Biochemist: The target is an SLH domain-containing protein: MKKLLCALLLGSLLMTPTFANDLGGDFLEFLANDERVAKNTWLEYSSDQSVVDFLHSIGMTKFPKLNDFLPNNLITRAEASKFFVKFAEQQGLARKVNDEAACSFSDIEKYQKLDLYQTMLQSCQYGLFNGSEGKFNPDGNLTNGEAIAVLIRMIEGKKLDESSELHWSLAYLKKVKEARLILNQLATAGETNIQPLNQKINRIDMGRLFEGVNYKKNLEKKIADFLR

The starting design is a 79-residue minibinder: MTKKERYIEELDDLFKRLLRLAIKMKRSGKDVSGVSELVPKVVNLENRLEFSADDDDPDLNKKAEKAIKEAEKFLEENE

This is the structural model for those sequences.
């Protein structure tokens, strides 16, 4: 019964159509929620070179070799804004969320003649990097909590609830765990262990988040195409 | 056909066979957890091979061979 299986999961982090039926919906929901799937296959860590191969193949880096990519360097919020804007556009996830007037920052003028100036503003217009108290903090190193928050805002097209007294990014952590997009350093993070969310992310682990989104989208597309 | 292309084609074939088996098992009221484990593994390795710069990557080849053997064994036991 090929047409009974056109269902796609509700609550997927990827922007796929939702099809509900008894067979297809249950099977796709089972795949999305099975911890064995998450542990063994969904984010089975690629080698660092494989992550760079992916990024290079989609035009996110000019450097095909790991050592030239500088995988262990921390990444600033300004640099990250460029990566996230490019990835959002490449994935068809770039959506106007904020007006230009809402994206005014007092601390980015020194970038005015650089491409980073425009990508910081674009990242805010896409609802990715929203800043705080009129500041972008462009030279600050990106944290794990910030990286997963930006990733989820890109996928969902909106902010999540940031009101937790424990840590503002906890809603985003829940979403990346549900999607099996979790980094190894965040595996033990939660309400009783918030410190990994404040640790800085390096360039290769940010690229790993992008690889994970791409693989999840491709898996869902292949299943949907087969079921049609 | 390169070595990489042969693995991709074989993994894609296994993906289709695993999904057909899952549909059959679900209709029979059987547990599909084994298939749910294998399908993402097969697809992720296919995708990694597609993005690899090398036509012959020993690490990816080893992972592909292992996944193919796992999927074939599961299919033999359950088809």
């Amino acid at each position: 019964m090929k047409k009974l299986l056109c269902a796609l999961l509700l609550g997927s982090l990827l922007m796929t159509p939702t099809f509900a039926n008894d067979l297809g919906g249950d099977f796709l929901e089972f795949l999305a929620n099975d911890e064995r799937v998450a542990k063994n296959t969904w984010l089975e860590y690629s080698s660092d070179q494989s992550v760079v191969d992916f990024l290079h193949s989609i035009g996110m880096t000019k450097f095909p070799k790991l050592n030239d990519f500088l995988p262990n360097n921390l990444i600033t919020r300004a640099e990250a804004s460029k990566f996230f804007v490019k990835f959002a556009e490449q994935q068809g996830l770039a959506r106007k969320v904020n007006d230009e007037a809402a994206c005014s920052f007092s601390d980015i003028e020194k970038y005015q003649k650089l491409d980073l100036y425009q990508t910081m503003l674009q990242s805010c217009q896409y609802g990715l990097f929203n800043g705080s108290e009129g500041k972008f903090n462009p030279d600050g190193n990106l944290t794990n909590g910030e990286a997963i928050a930006v990733l989820i805002r890109m996928i969902e097209g909106k902010k999540l609830d940031e009101s937790s007294e424990l840590h503002w990014s906890l809603a985003y952590l829940k979403k990346v765990k549900e999607a099996r997009l979790i980094l190894n350093q965040l595996a033990t993070a939660g309400e009783t262990n918030i410190q990994p969310l404040n640790q800085k992310i390096n360039r290769i682990d940010m690229g790993r988040l992008f690889e994970g989104v791409n693989y999840k989208k491709n898996l869902e597309k292949k299943i949907a195409d087969f079921l049609r | 056909m390169t070595k990489k292309e042969r693995y991709i084609e074989e993994l894609d074939d296994l993906f289709k066979r695993l999904l057909r088996l899952a549909i059959k098992m679900k209709r029979s009221g059987k547990d599909v957890s084994g298939v749910s484990e294998l399908v993402p593994k097969v697809v992720n390795l296919e995708n990694r091979l597609e993005f690899s710069a090398d036509d012959d990557d020993p690490d990816l080849n080893k992972k592909a061979e292992k996944a193919i053997k796992e999927a074939e064994k599961f299919l033999e036991e359950n088809e």

How does it sit?

Structural biologist: All structures and binding effects here come from prediction, not laboratory measurement. The binder's first helix lays F15 and L19 against target I223 and F226, while its D12 and E46 form salt bridges with target K222. Its second helix runs past target F30, V37, L219 and Y215, ending with binder F51 on target F54. This design is our first reference.

Biochemist: Would it bind better or worse after K16R+V35A?

Structural biologist: Neither, the prediction is similar. Arginine, also long and positive, rests on target F226 as lysine does, and binder position 35 makes no lasting contact either way. The reference stays.

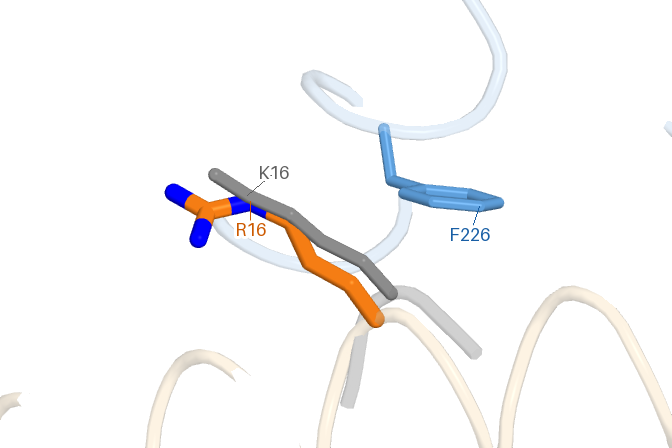
K16R beside target F226, with the old side chain gray, the new one orange and target residues blue, as in all close-ups. In every panel, a dashed line is a polar contact in that particular model; the text goes by what most predictions agree on, which may be fewer bonds.

Biochemist: Would you expect F15L+V43R to help it engage the target?

Structural biologist: No, it should hinder engagement severely, and the mutant has no reliable pose. In the reference, binder F15 and V43 both touch target K222. Shrinking the ring or placing a positive charge near that lysine could each be responsible.

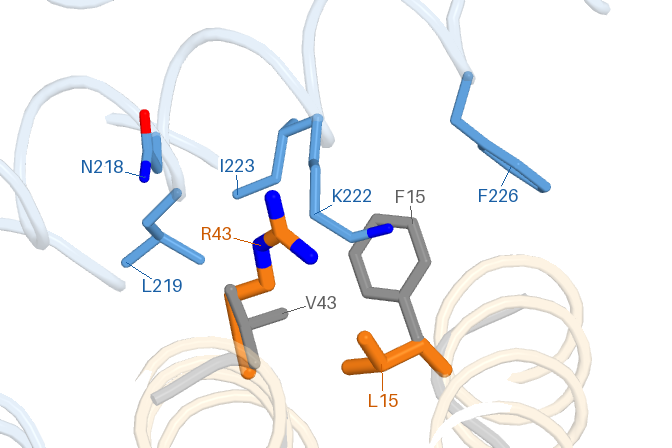
F15L+V43R laid onto the reference pose, near target L219, K222, I223 and F226.

Biochemist: Compared with the reference, does N44D+R48Q improve binding?

Structural biologist: No, predicted binding declines sharply, again without a trustworthy pose. In the reference, binder N44 hydrogen-bonds to the backbone of target T41, and binder R48 to target S46 and the E44 backbone. Aspartate cannot donate such a bond, which may matter, but the changes cannot be separated.

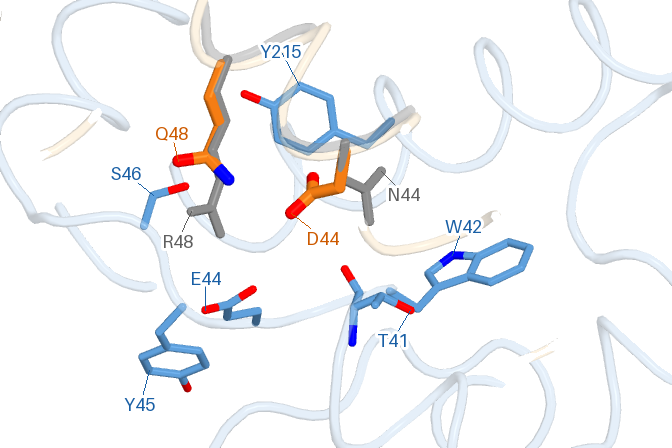
N44D+R48Q laid onto the reference pose, near target T41, E44, S46 and Y215.

Biochemist: Better or worse after K16Y+E37Y?

Structural biologist: Worse, the model suggests. The tyrosines keep the old partners, target F226 and R36 respectively. Removing a negative charge near that arginine might cost something, though the contacts offer no clear explanation.

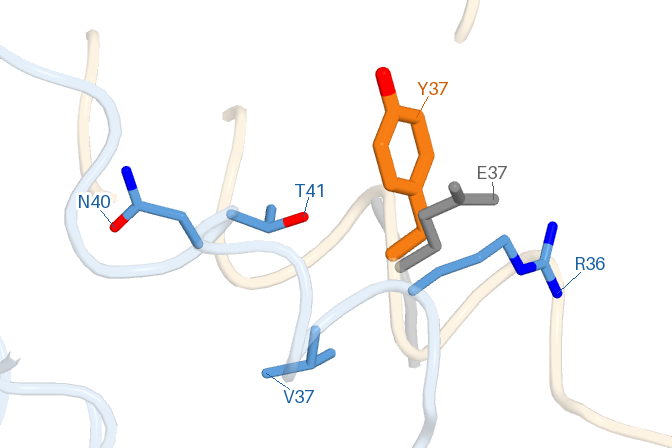
E37Y near target R36, V37 and N40.

Biochemist: Would you expect L19M+P40M to help?

Structural biologist: Yes, it should help. Binder M19 keeps leucine's partners, target F27, I223 and F226, and binder M40 keeps proline's, target V37 and L219. Binder D31 gains a salt bridge with target R36. Flexible methionines may fit these hydrophobic patches better, and removing proline may steady the helix. This mutant becomes the reference.

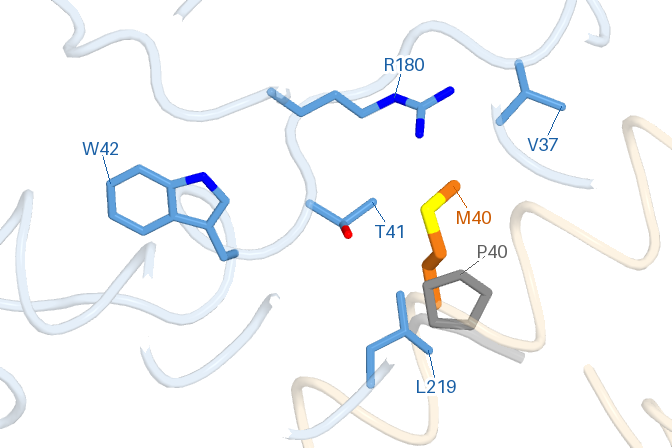
P40M near target V37, T41 and L219.

Biochemist: Does K16I+K41L improve on that reference?

Structural biologist: No, predicted binding is on a par. Binder I16 only grazes target F226, where lysine lies against it, and binder L41 takes over lysine's contact with target Y45. Neither positive charge seems essential, and we keep the reference.

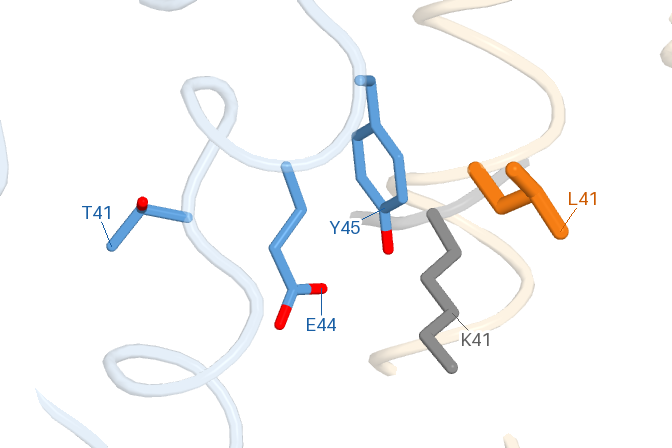
K41L near target T41, E44 and Y45.

Biochemist: Would binding be better or worse after M19L+A53E?

Structural biologist: Worse, by prediction. The restored leucine touches the same target residues as methionine, but binder F15 loses target F226. Binder position 53, previously just brushing target D53, now hydrogen-bonds to target H56 and touches target P64. The result fits a preference for methionine at 19, though the new glutamate could equally be responsible.

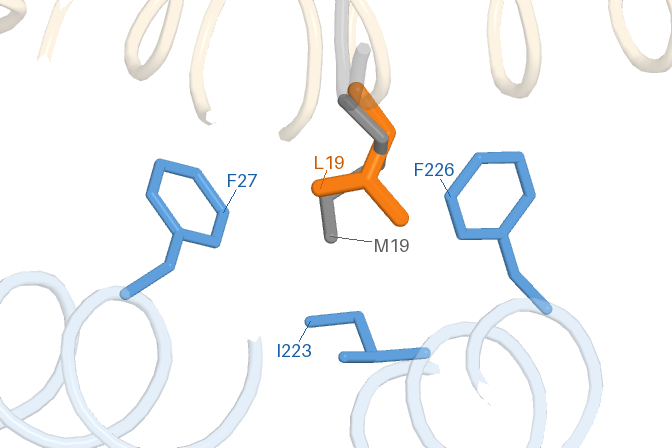
M19L against target F27, I223 and F226.

Biochemist: Would you expect K41E+S52L to help engagement?

Structural biologist: No, it should hinder it greatly. Binder position 41 nearly loses target Y45, while position 52 only skims target D53 before and after. Since leucine is tolerated at 41, I suspect the negative charge, perhaps repelled by target E44, but S52L may contribute.

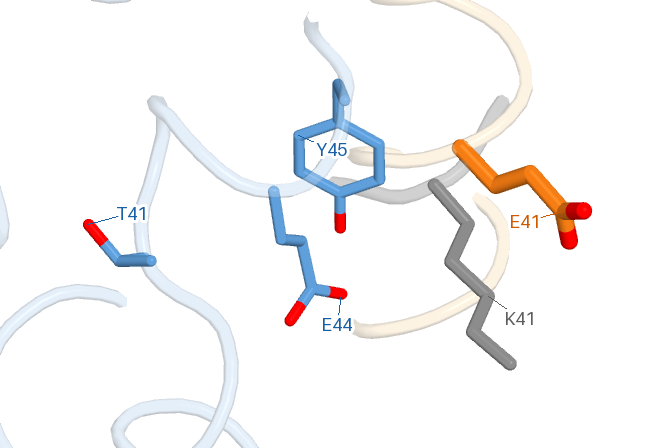
K41E near target T41, E44 and Y45.

Biochemist: Is binding improved with S33Y+R48M?

Structural biologist: Yes, predicted binding improves. Binder S33 touches only target R36, whereas tyrosine also reaches target F30 and V37 and hydrogen-bonds to target N40. At binder position 48, arginine's backbone bond to target Y45 and contact with target S50 give way to methionine lying against target Y45 and S46. Either change may bury more nonpolar surface. Both enter the reference.

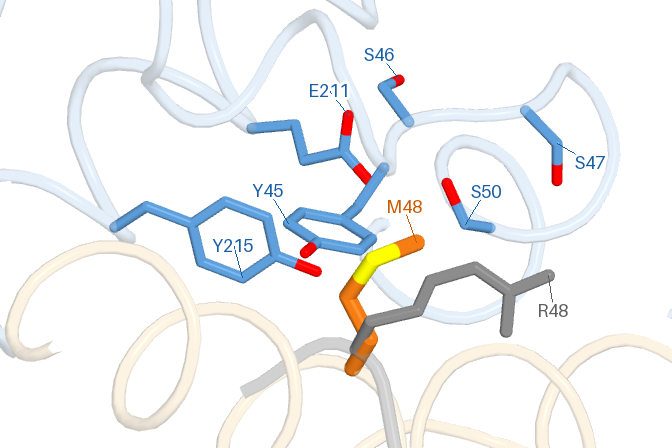
R48M near target Y45, S46 and S50.

Biochemist: Better or worse after M19Q+I23M?

Structural biologist: Much worse in the prediction. Binder Q19 retains target F27 and F226 but loses I223, even as binder M23 makes firmer contact with target L23 and L227. A polar amide in that hydrophobic patch is the likelier cause.

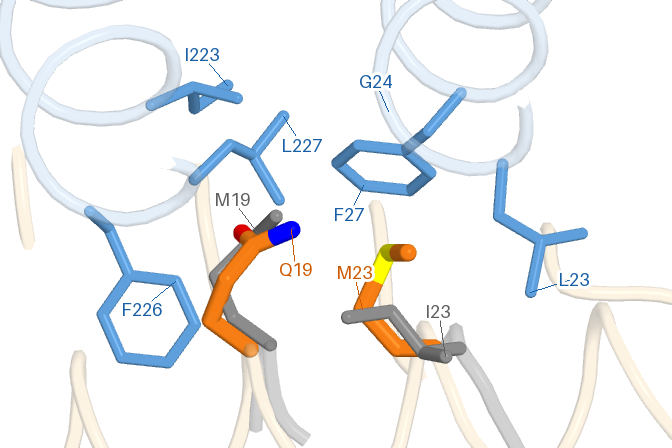
M19Q+I23M near target L23, F27, I223, F226 and L227.

Biochemist: Should V32I+S36A help the binder engage?

Structural biologist: No, modelled engagement seems unaffected. Binder I32 adds target F27 to valine's contact with F30, and binder A36 touches both rings as serine does, so the hydroxyl looks dispensable. Meanwhile binder Y33 loses target F30. The reference stands.

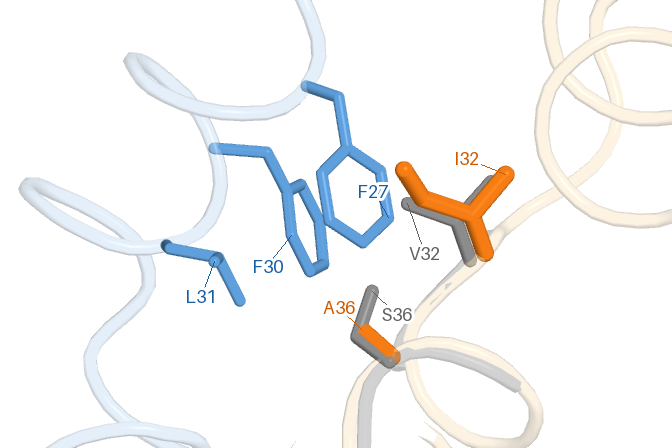
V32I+S36A near target F27, F30 and L31.

Biochemist: Against the reference, does F15L+E46A improve binding?

Structural biologist: No, computed binding falls steeply. Binder L15 keeps target K222 but loses I223 and F226, and alanine at 46 removes a salt bridge to that same lysine. Both mutants containing F15L fare very poorly, suggesting the ring matters, although each carries another change.

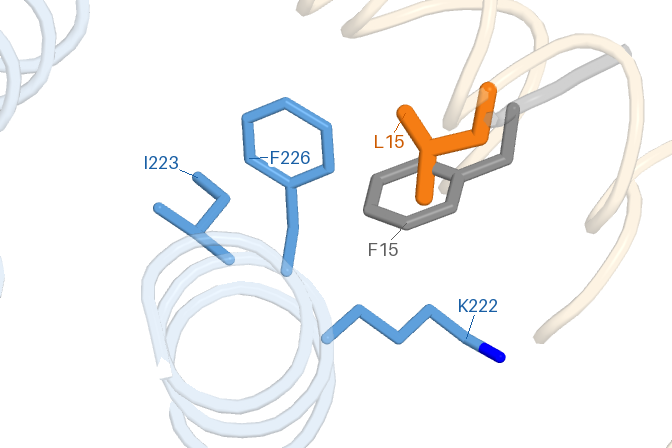
F15L near target K222, I223 and F226.

Biochemist: Would it bind better or worse after Y33T+M40L?

Structural biologist: Neither, it should be similar. Binder T33 gives up tyrosine's wider reach but hydrogen-bonds to target R36, and binder L40 matches methionine on target L31, V37 and L219. The large ring at 33 appears optional. The reference is unchanged.

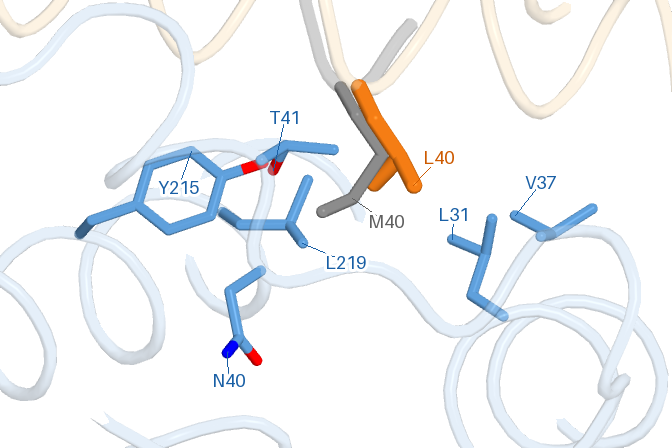
M40L near target L31, V37 and L219.

Biochemist: Would you expect I23A+L45A to help?

Structural biologist: No, it should hinder engagement. Binder A23 touches target L23 but lacks isoleucine's light contacts with target F226 and L227. Trimming binder L45 removes its contact with target Y45, which binder K41 also loses. Less hydrophobic coverage is a plausible cause.

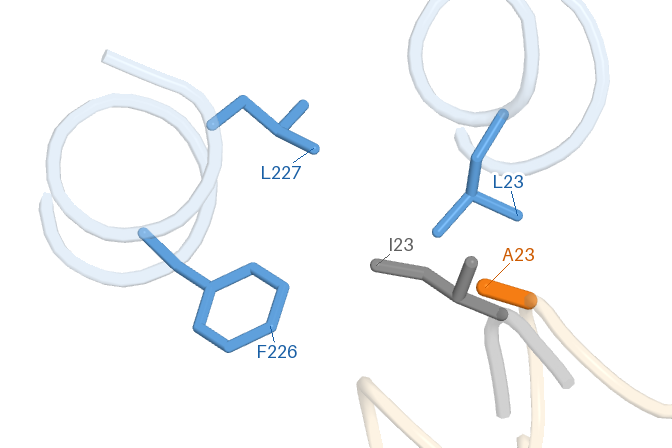
I23A near target L23, F226 and L227.

Biochemist: Does Y33V+M40Q bind better than the reference?

Structural biologist: No, the two are predicted to be comparable, so the reference stays. Binder V33 keeps target R36 and V37 while losing F30 and N40. Binder Q40 loses target L31, still touches L219, and hydrogen-bonds to the V37 backbone. That bond may explain why an amide is tolerated here.

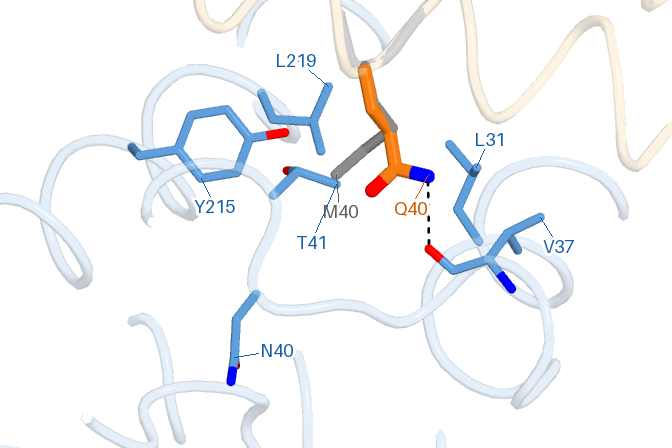
M40Q near target L31, V37 and L219.

Biochemist: Better or worse after A22K+M48Y?

Structural biologist: Far worse, according to the model. Binder position 22 moves from target F27 to F30, bonding to its backbone. Binder Y48 keeps methionine's partners and adds target W42, S50 and E211, with new hydrogen bonds. These gains don't explain the decline, though either larger side chain might disturb the fit, since binder Y33 and S36 lose target F30 and F27 respectively.

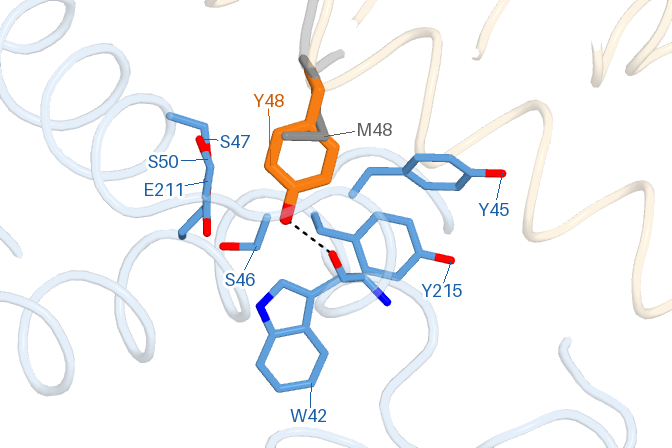
M48Y near target W42, Y45, S46, S50 and E211.

Biochemist: Would you expect N44A+F51Y to help engagement?

Structural biologist: Yes, it should help. Binder position 44 switches from target Y45 to Y215, which binder V43 now touches too. Binder Y51 keeps target F54, trades S57 for S50 and D53, and hydrogen-bonds to target E211. Alanine may let the helix settle closer, while tyrosine's hydroxyl suits the carboxylate. The pair joins the reference.

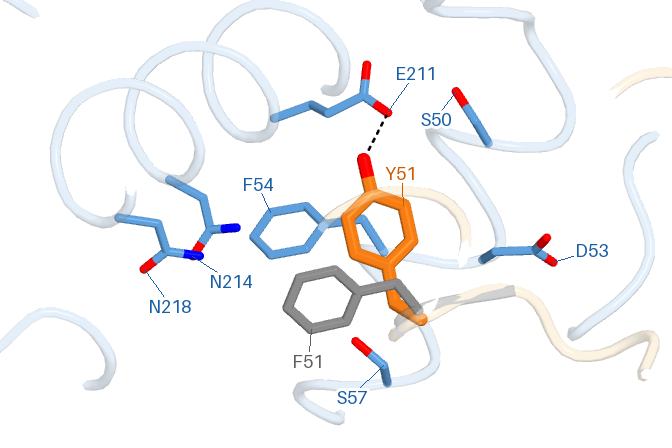
F51Y near target S50, D53, F54 and E211.

Biochemist: Does I23V+M48Q improve binding over that reference?

Structural biologist: No, predicted binding is level. The shorter binder V23 loosens contact with target L23 and L227. Binder Q48 swaps methionine's contacts with target W42, Y45 and S46 for a Y45 backbone bond and contact with S50. Binder Y51 bonds to target N214 instead of E211. Glutamine is tolerable here, casting more suspicion on N44D in the earlier pairing. The reference holds.

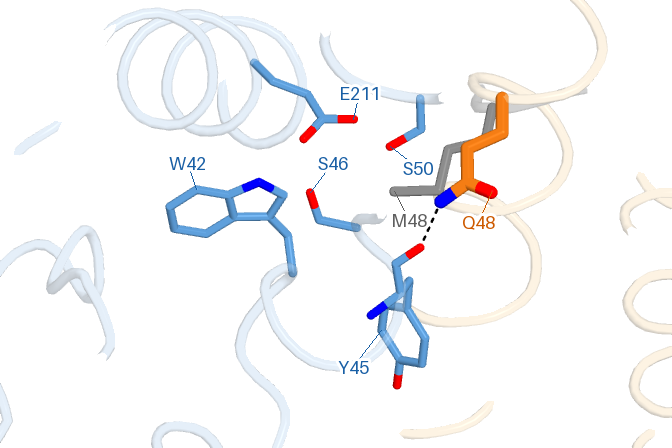
M48Q near target W42, Y45, S46 and S50.

Biochemist: Which design is best overall?

Structural biologist: The one carrying L19M+S33Y+P40M+N44A+R48M+F51Y. It has a confidently modelled interface and is predicted to bind far better than the starting design.

Its sequence is: MTKKERYIEELDDLFKRLMRLAIKMKRSGKDVYGVSELVMKVVALENMLEYSADDDDPDLNKKAEKAIKEAEKFLEENE

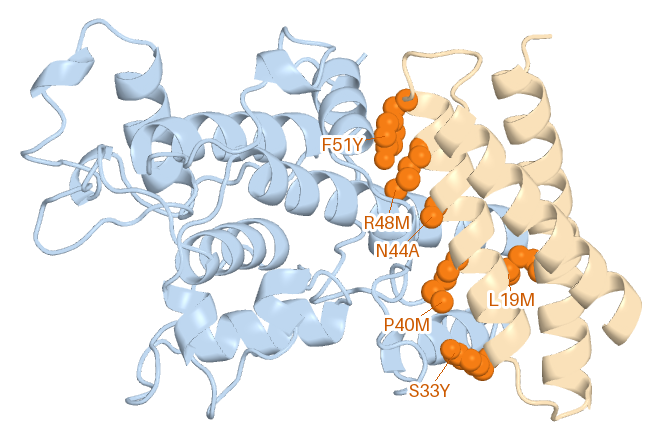
The whole final complex, with the target pale blue, the binder pale orange and side chains that differ from the start as orange spheres.

Biochemist: So what does this target want from a binder?

Structural biologist: The changes come in pairs, so individual preferences are inferences. The predictions favor a hydrophobic core over target F27, I223 and F226, supplied by binder F15 and M19, with D12 and E46 pairing with target K222. Along the second helix, they favor a small residue at 44 against target Y215, leucine at 45 against target Y45, and tyrosine at 51 between target F54 and E211. Binder positions 40 and 48 accept methionine or, in suitable company, glutamine, and 40 also takes leucine. Position 33 accepts tyrosine, threonine or valine beside target R36.

The predictions argue most against shrinking binder F15 or making position 19 polar. They also warn against acids at binder positions 41 and 44, arginine at 43, trimming 23 and 45 together to alanine, and enlarging 22 and 48 together, even when that adds hydrogen bonds.